# Fitting a helical minibinder to a GNAT acetyltransferase

This site on a GNAT-family acetyltransferase from Pseudomonadota posed a mixed chemical problem: a binder had to cover aromatic and aliphatic side chains while satisfying the charges and hydroxyl groups among them.

Target sequence: MLTIRKANGGDVLDTWEIRKASVRVACAEYYPEASLSAWVAGLPTDKWARIVERDFYVAVDDGLVVGTGMLTVANGQVDAIFVRPSHMGRGVGRSMLASLEALARDHGLASMRLDATLNAAPFYRSCGWSGTSISTYRTSSGLELACVPMTKCVGSV

Starting 91-residue binder: SDDDDDEEDVAFFLSPFEKMLEALRAEARAKLKKKGGKGEKELEKVLAEAKKEYGKIIKKNASEESFMALEMIMAHFFGRALKKVQEVIKQ

In silico complex, binder last:
């Protein structure tokens, strides 16, 4: 049975492993293996642990953490949707997004938002998110990166 | 405080990038050696510039940008370095 709950310190290692595995699956065709291995090497840092404890939700299937997601309730921002590769294609990401939507609704939010990578936009669209324009994510330093801004209404249905 | 948080944020995103560049250096040196060794000086120049450029951006952005944005920045700068290294090897 799949459940979604707030992450805690006991989830830190599993969330780190899911992030590492997701990076490997997403980037294996584009990066030299040695550089990819260097990117994903090591143990979680204290910084990662604090982000997980503060901001993450986890999807748990029969006691195994199989997915992550973040919702900032102050503004409806969704981030960090990762799925353990062994559980991809089983609706984990869709279930995580549905749970974050229910959480947003419970907090009185009318909508959620995210900035999707170009590769991820079709997935979010299949989950009922709206957004087709390619825009520029602009960092505070002025660096510009392509993205698809997306929204989903949650409170007015 | 702010300075301590900034240093920790910078280290968190800088260390993986440096390790990725070290692995890239090792692979590139092996390929250049098979081709007679020419290009090592240009390789080192490209890698040093990539590290410096990325370091400036992370130092300015690490405490202000989201985790996903900082991941996108790292991928962007590594991709640029990889392309330039591939051009050195090709010559």
């Amino acid at each position: 049975m799949l459940t979604i709950r707030k992450a805690n310190g006991g989830d830190v290692l599993d969330t780190w492993e899911i992030r590492k595995a997701s990076v490997r699956v997403a980037c294996a065709e584009y990066y030299p293996e040695a550089s990819l291995s260097a990117w994903v090497a090591g143990l979680p840092t204290d910084k990662w642990a604090r982000i997980v404890e503060r901001d993450f939700y986890v999807a748990v299937d029969d006691g195994l953490v199989v997915g992550t997601g973040m919702l900032t309730v102050a503004n409806g921002q969704v981030d960090a949707i990762f799925v353990r590769p062994s559980h991809m294609g089983r609706g984990v990401g869709r279930s995580m997004l549905a749970s974050l939507e229910a959480l947003a609704r419970d907090h009185g939010l009318a909508s959620m938002r995210l900035d999707a990578t170009l590769n991820a936009a079709p997935f979010y669209r299949s989950c009922g998110w709206s957004g087709t324009s390619i825009s520029t994510y602009r960092t505070s330093s002025g660096l510009e990166l392509a993205c698809v801004p997306m929204t989903k209404c949650v409170g007015s249905v | 405080s702010d300075d301590d948080d900034d240093e920790e944020d910078v280290a968190f995103f800088l260390s993986p990038f440096e390790k990725m560049l070290e692995a890239l250096r090792a692979e590139a040196r092996a390929k250049l050696k098979k081709k007679g060794g020419k290009g090592e000086k240009e390789l080192e120049k490209v890698l040093a510039e990539a590290k410096k450029e990325y370091g400036k951006i992370i130092k300015k952005n690490a405490s202000e940008e989201s985790f996903m944005a900082l991941e996108m920045i790292m991928a962007h700068f590594f991709g640029r370095a990889l392309k330039k290294v591939q051009e050195v090897i090709k010559q």

All structures and binding outcomes here were computed, not measured. Each round applied substitutions to the baseline, the best binder up to that point.

## Round 1: M74K/L82A

M74K/L82A lowered predicted affinity. In the binder's third helix, M74 had rested against target W39, and L82 against target P32. The variant could not be placed reliably, but a charge beside tryptophan and a shortened side chain beside proline may both have cost hydrophobic packing.

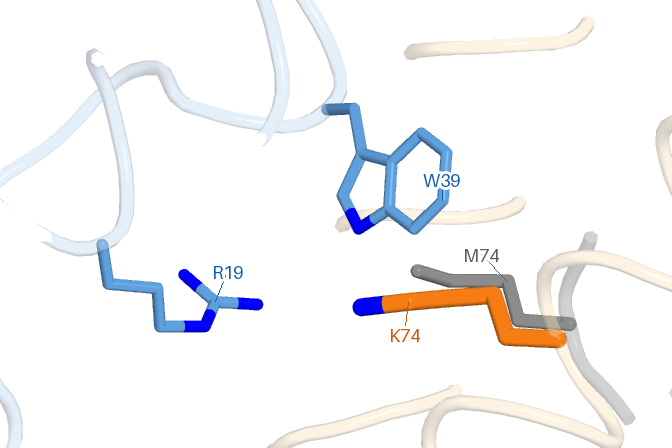
M74K near target R19 and W39, with the old side chain gray, the new one orange and target residues blue. Throughout, dashed lines are the polar contacts of just the one model drawn; only those that persist from model to model count as bonds in the text.

## Round 2: P16L/A23I/A75V

As a result of P16L/A23I/A75V, modelled affinity fell. Binder P16 had grazed target W39, A23 had met target A34, and the A75 backbone had hydrogen-bonded to target Y31. No dependable pose emerged; the larger side chains may have crowded these close approaches.

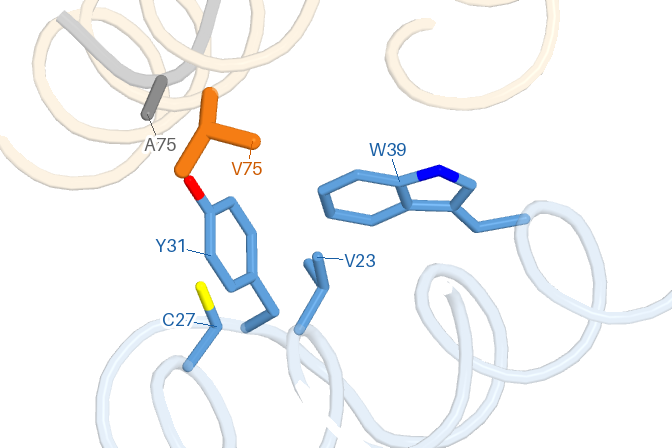
A75V among target V23, C27, Y31 and W39.

## Round 3: D9A/N61S

For the D9A/N61S variant, predicted binding strength stayed about level, and the baseline was kept. Binder position 9 lost its salt bridge to target K47, and position 61 its hydrogen bonds to target S140 and S141. These bonds may have been worth little, or been offset by a new one from the binder's M68 backbone to target D79.

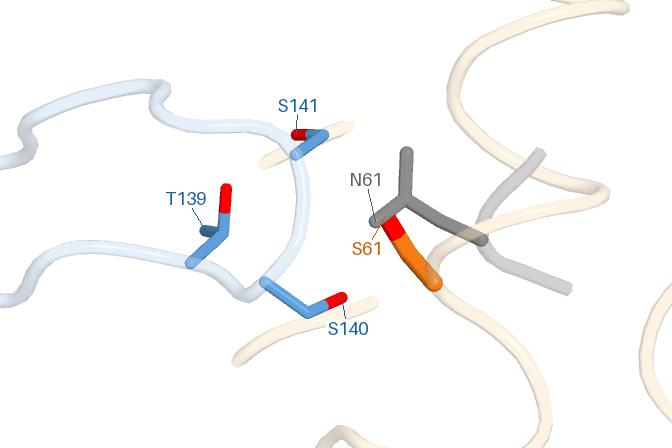
N61S beside target T139, S140 and S141.

## Round 4: E64Y/M68Y/F78L

E64Y/M68Y/F78L sharply lowered computed affinity. Binder M68 had lain against target D79 and A80, and F78 against target Y31 and S35, while E64 only brushed target S140. A rigid ring may not have fitted where flexible methionine did, but without a trustworthy pose the cause remained open.

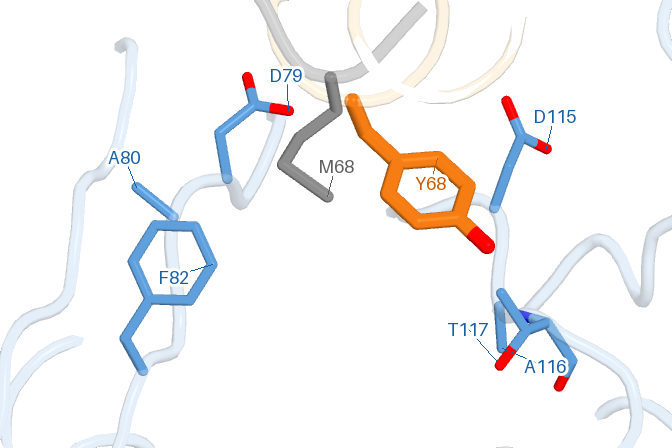
M68Y amid target D79, A80, F82 and D115.

## Round 5: D9F/A23F

With D9F/A23F, predicted affinity declined. These first-helix substitutions removed the charge paired with target K47 and put a ring where alanine had met target A34. The pose was uncertain, but since D9 had seemed expendable in round 3, crowding at 23 was the likelier explanation.

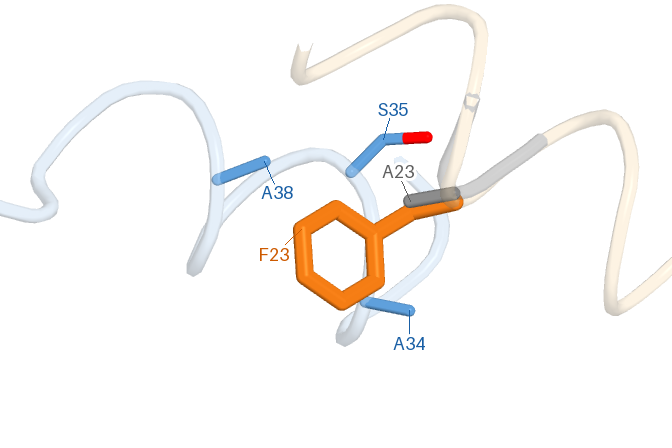
A23F laid onto the earlier pose, near target A34, S35 and A38.

## Round 6: D2E/K19G/M72R

For the D2E/K19G/M72R variant, modelled binding strength grew, and it became the baseline. Binder M72 had leaned on target L145; arginine instead formed a salt bridge with target D79 and a hydrogen bond to the target's D115 backbone. Its long, positive side chain probably drove the gain, though it was not tested alone: binder position 2 still made no lasting contact, and 19 still only skimmed target A38.

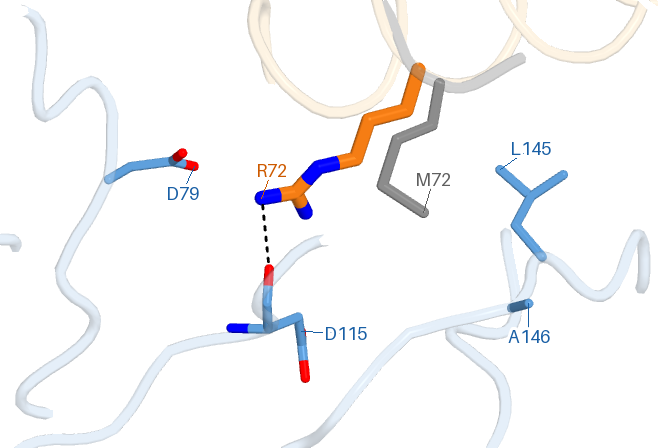
M72R with target D79, D115, L145 and A146.

## Round 7: D9A/K60E/N61S

D9A/K60E/N61S left predicted affinity about unchanged and was not adopted. The salt bridge to target K47 and the hydrogen bonds to target S140 and S141 again disappeared, while binder position 60 stayed marginal despite its reversed charge. Water may compete well for such polar contacts.

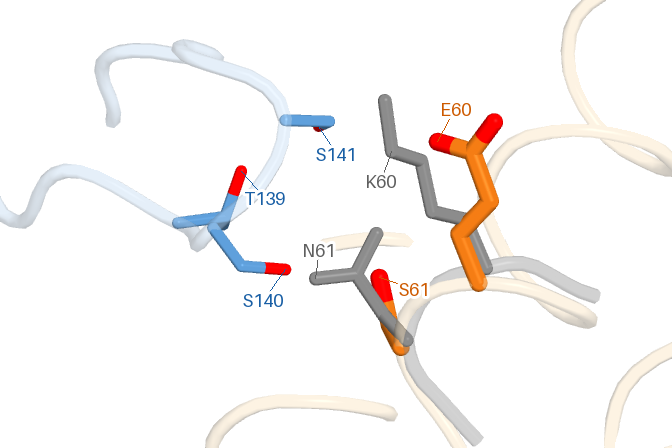
N61S and K60E beside target T139, S140 and S141.

## Round 8: N61Y/A75Y

As a result of N61Y/A75Y, computed affinity dropped. Binder Y61 lost contact with the target's S140–S141 loop. Binder Y75 kept the backbone bond and packed against target C27 and Y31, but binder M20, I73 and F77 lost packing on target Y31, T139 and L143, respectively. The added bulk may have pried neighboring contacts apart.

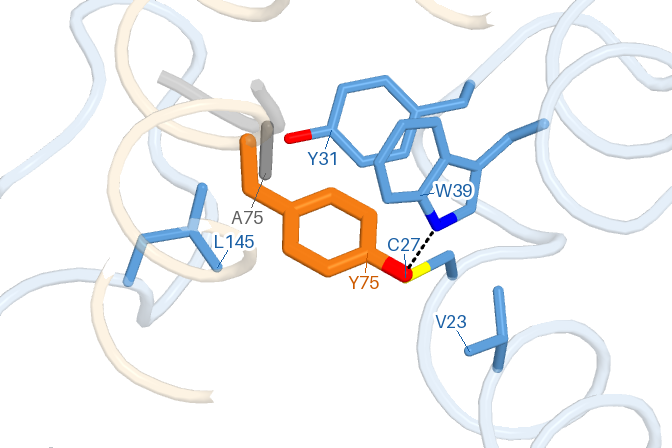
A75Y among target V23, C27, Y31, W39 and L145.

## Round 9: E71Q/R72A

For the E71Q/R72A variant, predicted binding strength shrank greatly, and no reliable pose remained. Binder E71 had paired with target R19 and hydrogen-bonded to target W39, while R72 had engaged target D79 and D115. Both charges went together, suggesting that at least one of these adjacent residues anchored the third helix.

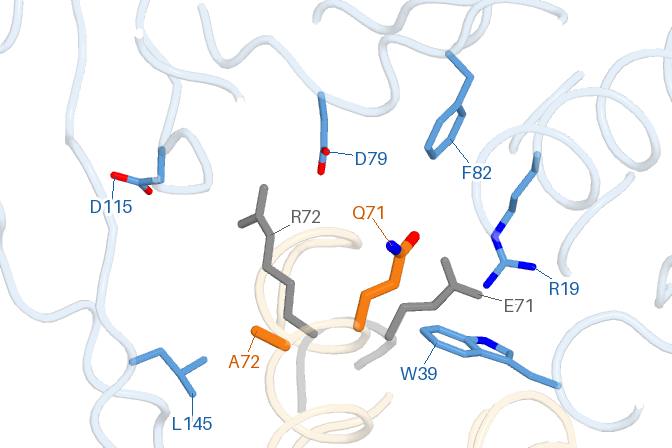
E71Q and R72A with target R19, W39, D79 and D115.

## Round 10: D5P/E65M/L82F

D5P/E65M/L82F lowered modelled affinity. Methionine could not replace the hydrogen bonds from binder loop residue E65 to target Y137 and the S140 backbone, and binder position 5 lost a faint contact with target R50. The pose shifted: binder F82 met target E33 and A34 instead of P32, and binder M20 left target Y31 and S35. No single cause was isolated.

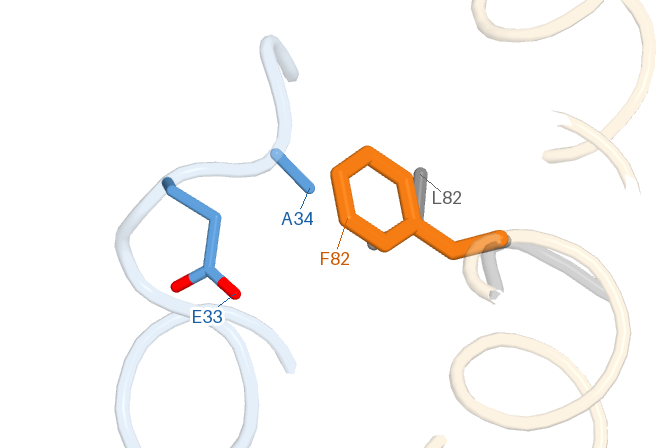
L82F near target E33 and A34, with the old binder laid onto the new pose.

## Round 11: P16A/A69M

P16A/A69M brought a large gain in predicted affinity and became the baseline. Binder M69 packed against target Y137, as alanine had, and A16 remained at the fringe of target A38 and W39. Binder F67 gained contact with target W16, and N61 traded a hydrogen bond with target S140 for one with T139. Methionine may have covered the tyrosine better, and removing proline may have steadied the first helix, but the contacts alone did not explain so large a gain.

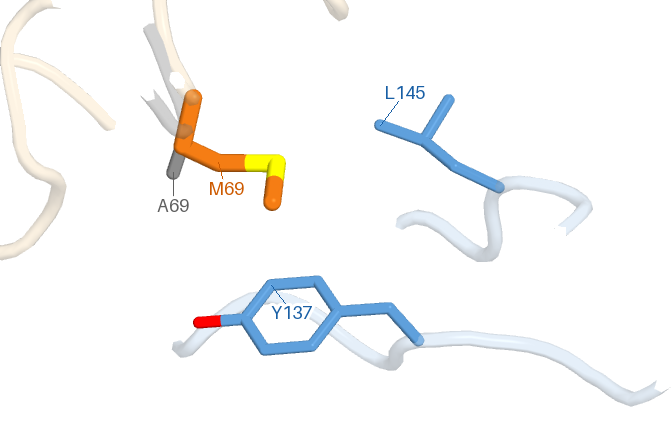
A69M beside target Y137 and L145.

## Round 12: D5E/N61S

For the D5E/N61S variant, computed binding strength held roughly steady, so the baseline stayed. The longer E5 kept the salt bridge that binder D5 now made with target R50 and added packing on target D46, K47 and R50. Binder position 61 lost its hydrogen bonds, and R72 its bond to target D115; gains and losses may have cancelled.

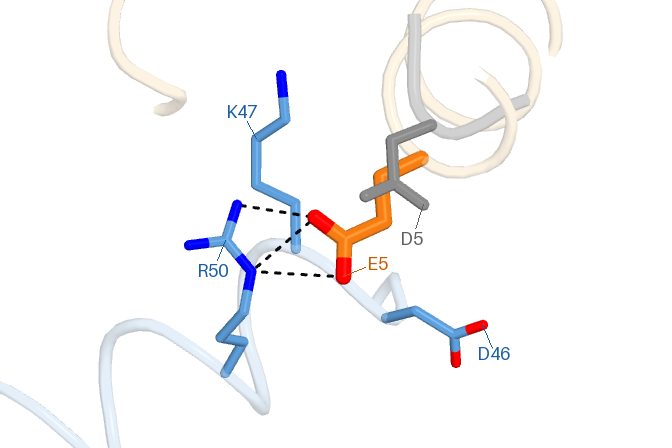
D5E beside target D46, K47 and R50.

## Round 13: N61L/A75M

N61L/A75M reduced predicted affinity. Binder L61 touched target T139 but could not keep asparagine's hydrogen bonds. Binder M75 retained its backbone bond yet packed against target Y31 instead of W39, and binder M20 lost target A38. As in round 8, enlarging position 75 may have disturbed its neighbors, although 61 changed both times.

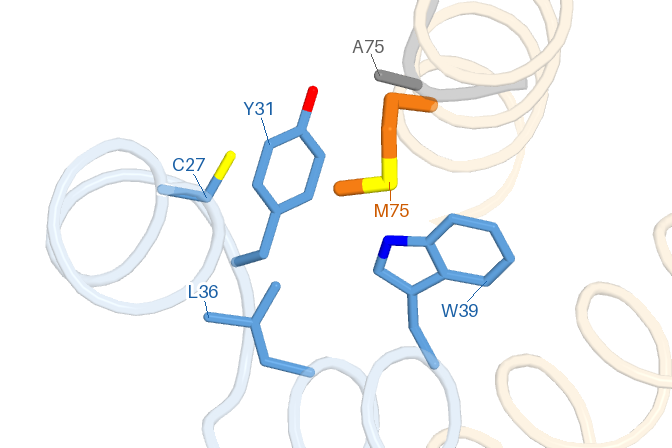
A75M among target C27, Y31, L36 and W39.

## Round 14: M20Y/E71D/A75W

As a result of M20Y/E71D/A75W, modelled affinity fell steeply. Binder Y20 lost the backbone bond to target S35 and lay against target W39 and V40. The shorter binder D71 kept target R19 but lost W39, and binder W75 exchanged target Y31 and W39 for V23. The binder shifted, plausibly to accommodate two large rings.

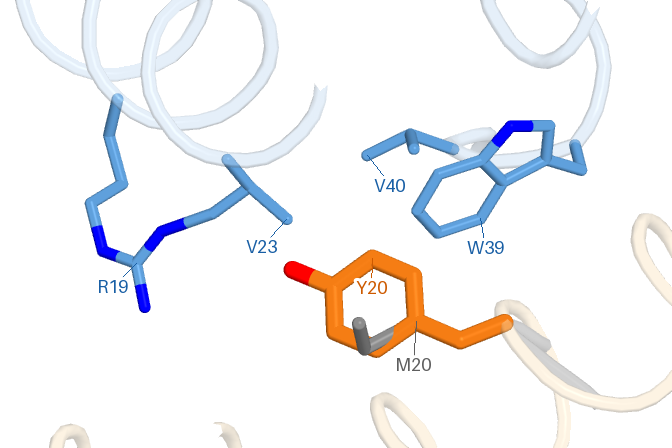
M20Y near target R19, V23, W39 and V40, with the old binder laid onto the new pose.

## Round 15: M20F/N61F

For the M20F/N61F variant, predicted binding strength shrank markedly. Binder F20 met target Y31 and S35 but gave up methionine's packing on target A38 and W39 and its backbone bond to S35. Binder F61 replaced hydrogen bonds with packing on target S141. Both rings tried at 20 accompanied large losses, suggesting that a flexible chain fitted better, though neither was tested alone.

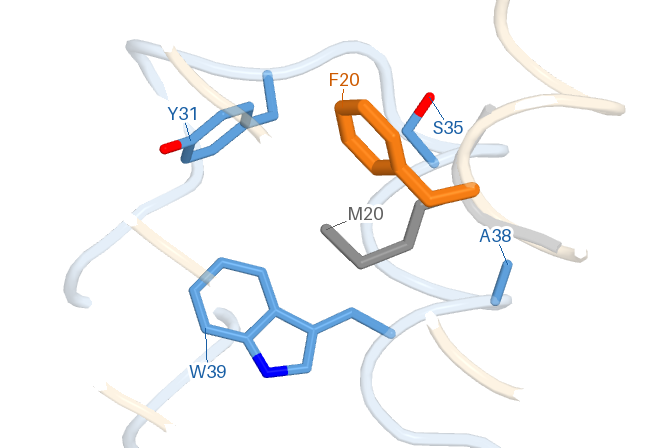
M20F among target Y31, S35, A38 and W39.

## What this target wants

The best design came from round 11 and carried D2E/P16A/K19G/A69M/M72R. It was predicted to bind far better than the start, with a confidently modelled interface.

Final sequence: SEDDDDEEDVAFFLSAFEGMLEALRAEARAKLKKKGGKGEKELEKVLAEAKKEYGKIIKKNASEESFMMLERIMAHFFGRALKKVQEVIKQ

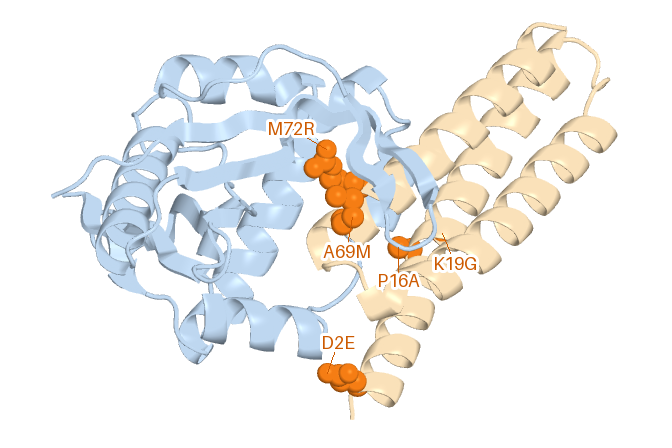
The final complex, with the target pale blue, the binder pale orange and substituted side chains as orange spheres.

The predictions favored a third helix with two adjacent charges: glutamate at 71 for target R19 and W39, and arginine at 72, which first paired with target D79 and finally met the target's D115 backbone and T117. Around them, they favored hydrophobic binder residues: F67 on target W16 and W48, M68 on target A80, M69 on target Y137, M74 on target W39, and F78 on target Y31.

Elsewhere on the binder, the preferred designs had flexible methionine at 20, hydrogen-bonding glutamate at 65, and alanine at 16, which arrived together with M69. Position 9 tolerated alanine, and 61 tolerated serine. Although every substitution came in combination, the predictions argued against enlarging A23 or A75, placing rings at 20 or large hydrophobic residues at 61, and neutralizing E71 and R72 together.